The starting design is a 68-residue minibinder that rests its second and third helices against a lysozyme from Lysobacter.

Starting design: DKDKELAKKLLEEVLKKAKEEGKEFKTFEELMIAYLDEIKKVLSKLDADSIDRVTEYMEEFAKEELNQ

Target: MLLLAAGLIRPWEGVRYTPYVDPVGVLTVCYGSTKNVDPNRKYTKAECQARLDADMREADAAVRRCVAREMPDGVRAALISLTFNVGPKPVCVGSPGKFARAGDWPNTCKSLELYKYAGGRVYRGLVLRRADERRVCEQGLR

On binder helix 2, Leu36 nestles among the target's Trp12, Leu128, Ala131, Asp132 and Arg135. Around it, the binder's Glu29, Asp37, Glu56 and Glu59 pair with target arginines. All structures and outcomes here are computational predictions, not measurements. Every mutation is in the binder, and each variant is built on and compared with the running best, initially the starting design.

What does M32L+K40R+E59Q do? Met32 touches the target's Leu128, while Lys40 and Glu59 form salt bridges with its Asp132 and Arg124. The combination is predicted to weaken binding. No reliable pose emerges, and the three effects cannot be separated.

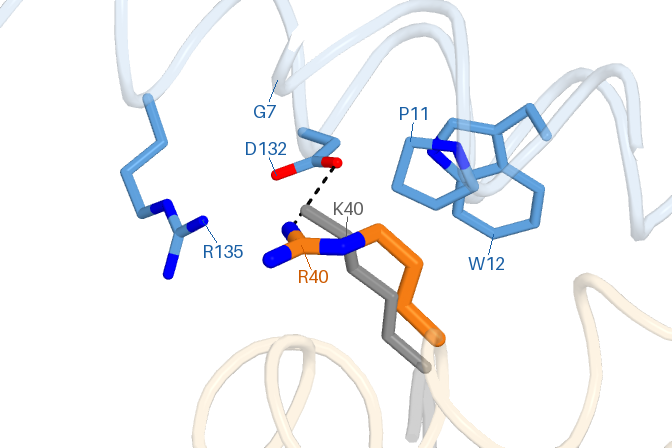
K40R near the target's Pro11, Trp12, Asp132 and Arg135, with the old side chain gray, the new one orange and target residues blue. These views use one predicted model apiece and draw its polar contacts as dashes; the text counts only contacts that most of the models share.

How does M32R fare, replacing the methionine against the target's Leu128? Predicted binding is much weaker, with no dependable pose. A positive charge probably suits neither this hydrophobic contact nor the arginine-rich surface around it.

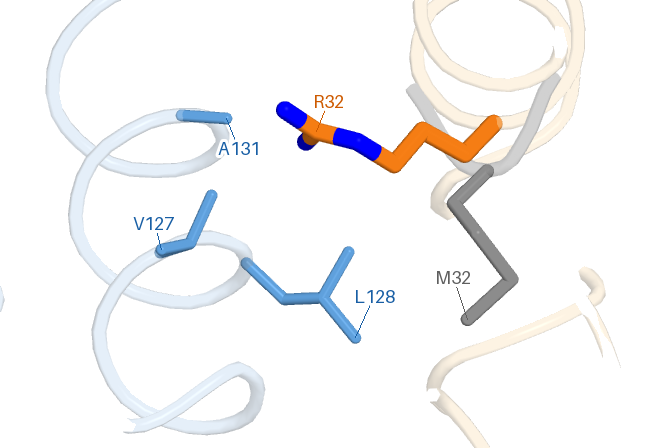
M32R beside the target's Val127, Leu128 and Ala131.

What about E29D+A48F+E59D? Both glutamates pair with the target's Arg124, Glu29 also touches its Val127, and Ala48 has no stable contact. Predicted binding is improved, making this the running best. Both aspartates keep their salt bridges, and Phe48 reaches the target's Tyr123 and Leu126. The binder's Phe28 and Glu56 also engage Arg124, and its Asp52 pairs with the target's Arg121. Added hydrophobic contact may help, though no single mutation can be credited.

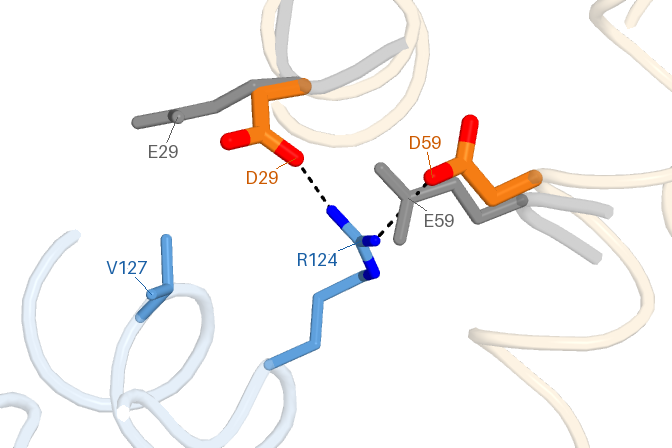
E29D and E59D with the target's Arg124 and Val127.

What follows from F28W+S44D+F48D? The original residues lie against the target's Arg124, Pro11 and Tyr123/Leu126, respectively. These mutations are predicted to weaken binding greatly, and the binder finds no convincing placement. Exchanging a hydrophobic ring for a charge at 48 is one plausible cause.

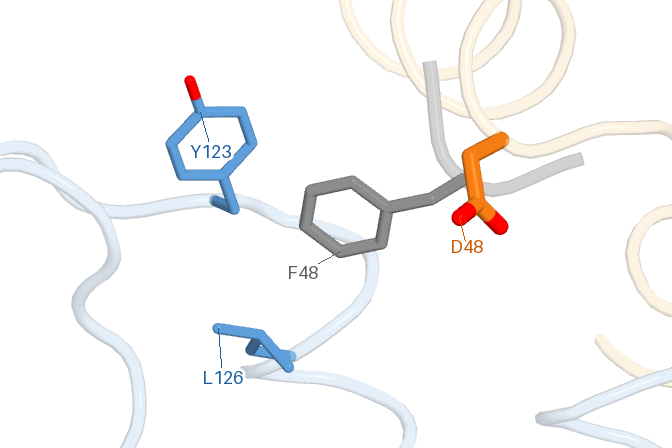
F48D near the target's Tyr123 and Leu126, with the variant overlaid on the earlier design's pose.

What happens with I33Y, where isoleucine meets the target's Ala131? Predicted binding is reduced. Tyrosine still touches Ala131, and the binder gains contacts through Ile51 and Thr55. However, its Leu36 leaves the target's Leu128, and its Glu56 and Asp59 lose their bridges to Arg124. The larger ring seems to shift the fit.

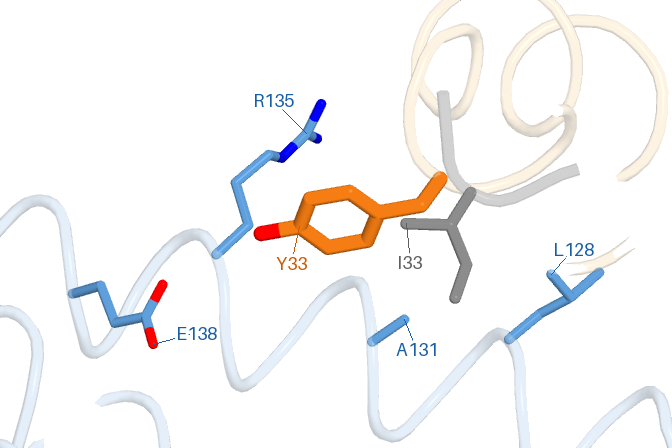
I33Y with the target's Leu128, Ala131, Arg135 and Glu138.

Does D49N matter, at a position without a lasting target contact? Predicted binding is essentially unchanged. Asparagine makes no steady contact either, which may explain the tolerance, although the binder's Phe48, Asp52 and Glu56 each lose an interaction. The running best stays as it is.

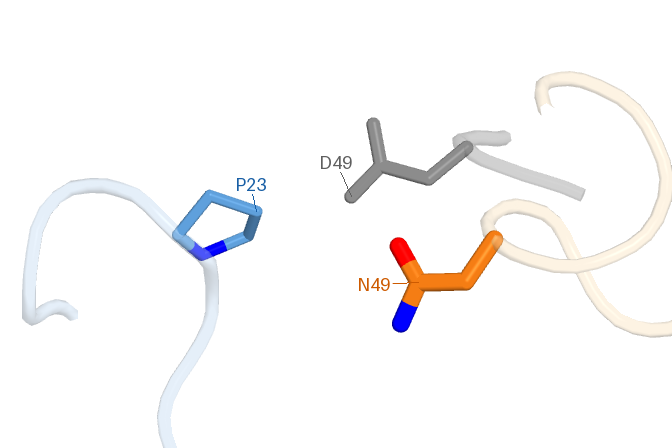
D49N near the target's Pro23.

And D59N, where aspartate both lies against and pairs with the target's Arg124? Predicted binding stays about the same, and the mutation is not kept. Asn59 retains the contact without the salt bridge, and the binder's Asp52 loses its bridge to the target's Arg121. The charge at 59 appears dispensable, perhaps because other binder acids also serve Arg124.

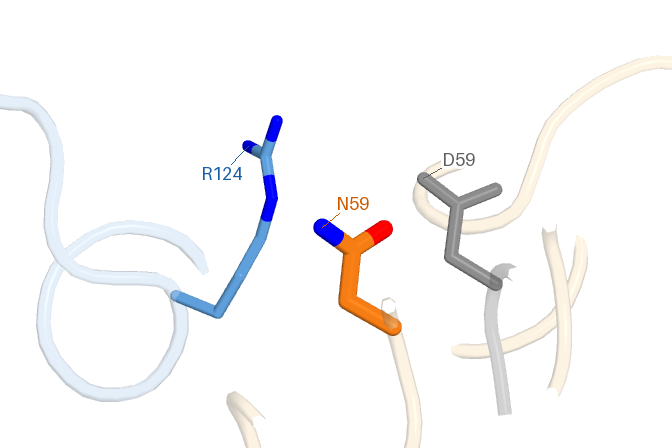
D59N beside the target's Arg124.

How does L36K+L43V+F48A turn out? Leu36 sits between the target's Trp12 and the helix bearing Leu128, Leu43 grazes Leu128, and Phe48 touches Tyr123 and Leu126. Predicted binding is far weaker, without a trustworthy pose. Burying a charge at 36 or removing the ring at 48 could each be costly.

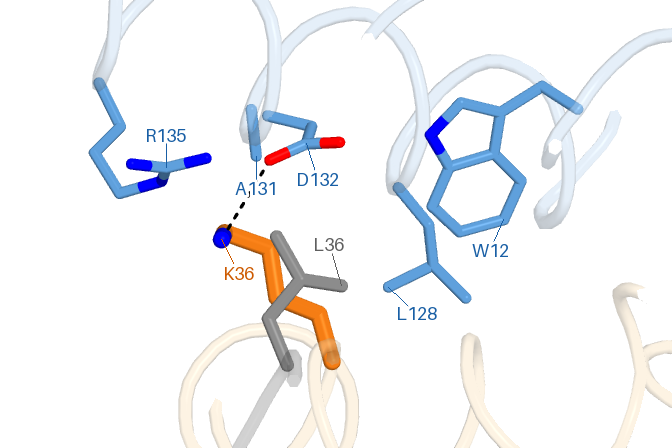
L36K among the target's Trp12, Leu128, Ala131, Asp132 and Arg135.

What is the effect of L36Y+D52W+E56D? Leu36 occupies that same site, Asp52 engages the target's Arg121 and Tyr123, and Glu56 pairs with its Arg124. The set is predicted to weaken binding sharply, leaving the pose uncertain. The large rings may crowd the interface, or the shorter acid may fall short of its partner.

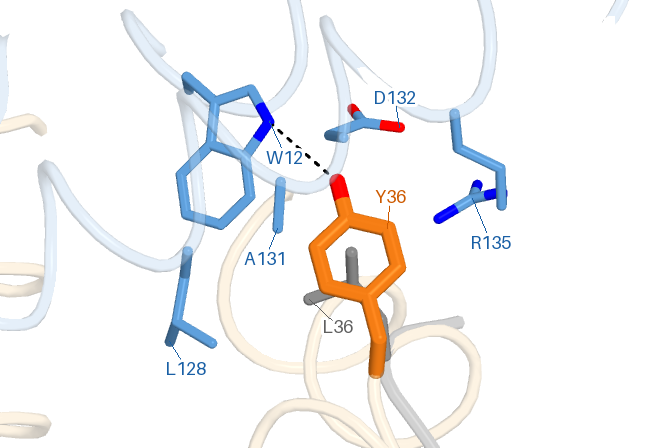
L36Y among the target's Trp12, Leu128, Ala131, Asp132 and Arg135.

What does K40R do alone? Lys40 touches the target's Pro11 and Trp12 and pairs with Asp132, close to the like-charged Arg135. Predicted binding is weaker. Arginine makes the same contacts, so they do not explain the loss, but this mutation may have contributed to the first variant's result.

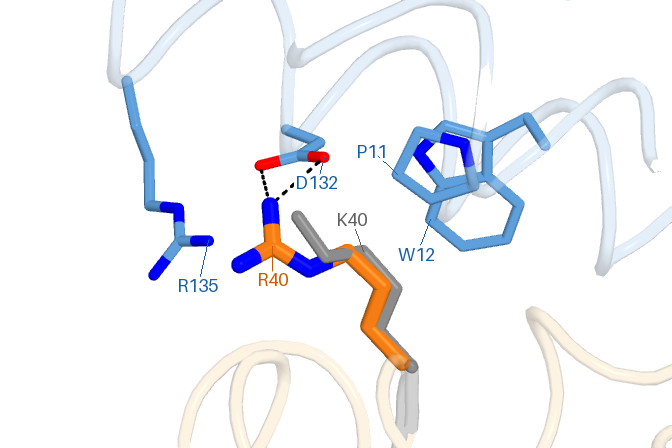
K40R with the target's Pro11, Trp12, Asp132 and Arg135.

And M32L alone, at the contact with the target's Leu128? It is predicted to strengthen binding and joins the running best. Leu32 keeps Leu128 and also touches the target's Arg124. A branched, less flexible hydrophobic side chain may fit more snugly here, a benefit that was not apparent alongside K40R+E59Q.

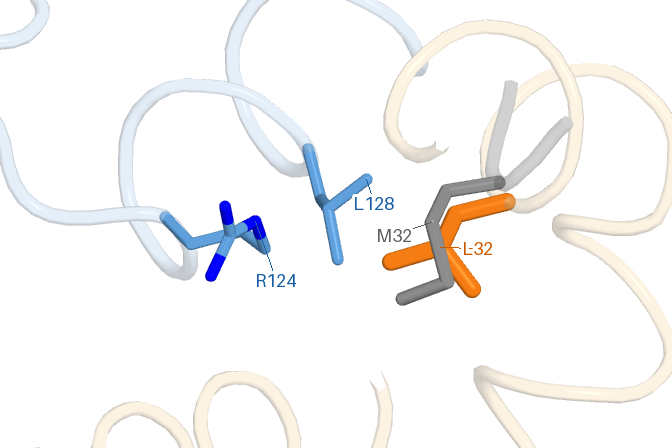
M32L with the target's Arg124 and Leu128.

What comes of K40G, at the lysine that meets the target's Pro11, Trp12 and Asp132? Predicted binding is greatly reduced, and no clear pose remains. Glycine offers neither packing nor charge and may loosen the helix. Given the arginine result, this site seems to need lysine's shape as well as its charge.

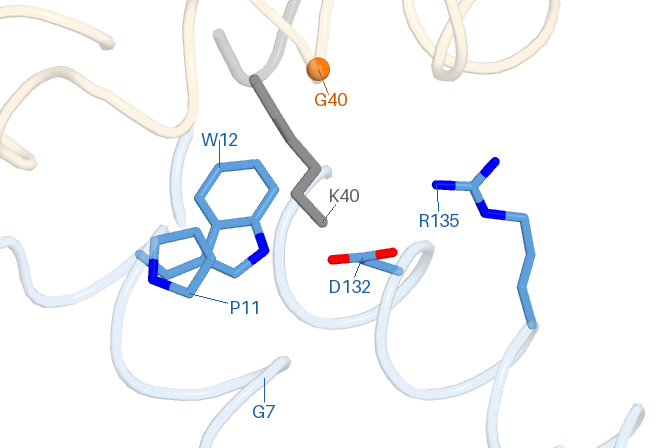
K40G near the target's Pro11, Trp12, Asp132 and Arg135.

How does F28D+L36V+T55E compare? Phe28 and Thr55 touch the target's Arg124, and Leu36 spans the site from its Trp12 to Arg135. Predicted binding is much weaker, with no credible placement. Valine may underfill that site, but the two new acids could also disturb packing.

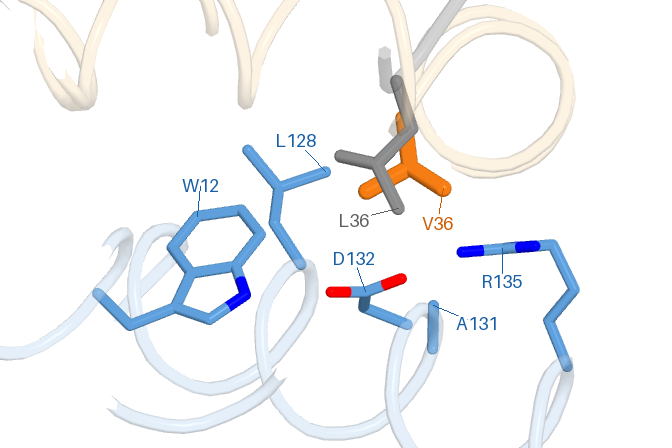
L36V among the target's Trp12, Leu128, Ala131, Asp132 and Arg135.

What about I33W+D37W+D59E? Ile33 touches the target's Ala131, while Asp37 and Asp59 pair with its Arg135 and Arg124. Together they are predicted to weaken binding severely, and the pose is unresolved. Bulky tryptophans and the loss of Asp37's charge are likelier causes than Glu59, which the starting design accommodates.

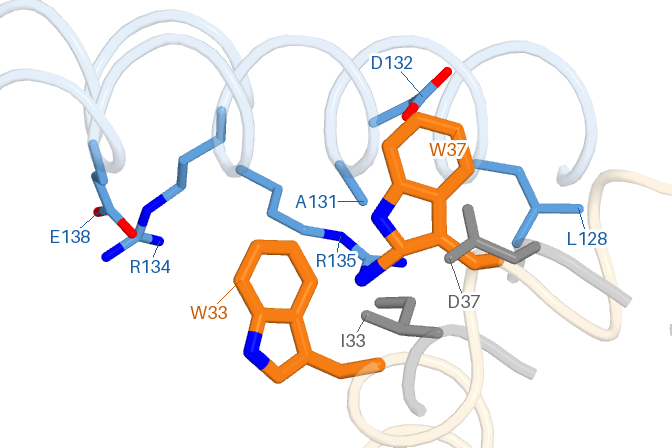
I33W and D37W near the target's Leu128, Ala131, Arg134 and Arg135.

How does I33L fare at the contact with the target's Ala131? Predicted binding is far weaker. Leu33 only brushes the target's Leu128 and Ala131. Leucine matches isoleucine in size but branches farther from the backbone, so shape, beyond hydrophobicity, probably matters here.

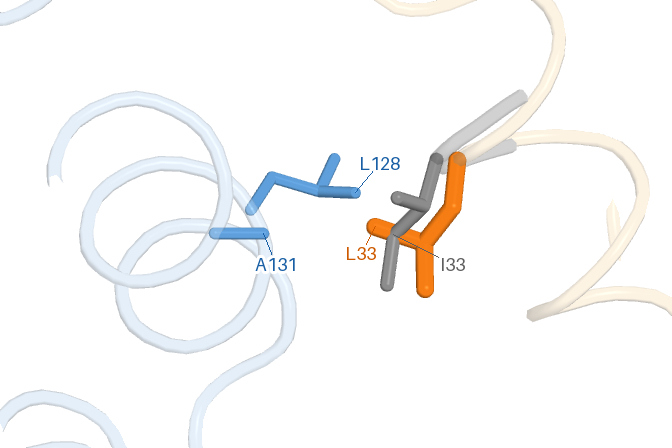
I33L beside the target's Leu128 and Ala131.

What does D52L do, where aspartate pairs with the target's Arg121 and touches Tyr123? Predicted binding is stronger, and this becomes the running best. Leu52 gives up the salt bridge and lies against the target's Tyr123 and Gly125. The binder's Phe48 trades Tyr123 for Trp12, and its Asp29 settles against Arg124 and Val127. Nonpolar packing seems worth more here than an ion pair.

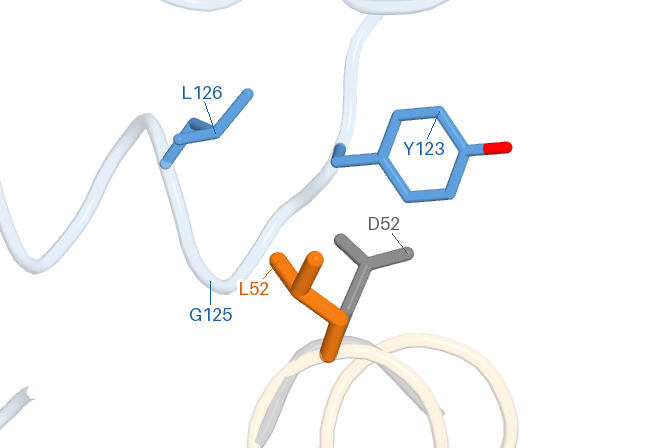
D52L with the target's Tyr123, Gly125 and Leu126, the old binder overlaid on the new pose.

The best design overall carries E29D+M32L+A48F+D52L+E59D. Its predicted binding is much stronger than the starting design's, and its interface is modelled with confidence.

Final design: DKDKELAKKLLEEVLKKAKEEGKEFKTFDELLIAYLDEIKKVLSKLDFDSILRVTEYMDEFAKEELNQ

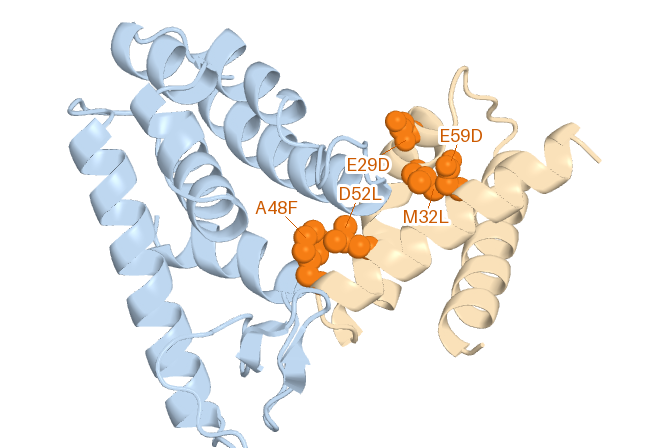
The whole final complex, with the target pale blue, the binder pale orange and side chains that differ from the start as orange spheres.

Against this target, the predictions favor closely fitted hydrophobic side chains bordered by charges. On binder helix 2, that means Leu32 against the target's Leu128, Ile33 against Ala131, and Leu36 between Trp12 and the Leu128 helix, although position 36 was changed only in combinations. The binder's Lys40 supplies packing and a bridge to the target's Asp132.

On helix 3, the predictions favor Leu52 over the target's Tyr123 and Gly125. Phe48, never tested alone, lies against the target's Trp12, Gly125, Leu126 and Arg129, and its backbone hydrogen-bonds with that of Glu13. The binder's Thr55 and Glu56 hydrogen-bond to the target backbone at Gly125 and Arg124. Acids at binder positions 29, 37, 47, 56 and 59 meet target arginines, though 59 tolerates a neutral amide.

The predictions argue against arginine at 32, tyrosine or leucine at 33, and arginine or glycine at 40. Less certainly, they also discourage replacing Leu36 or removing the ring at 48.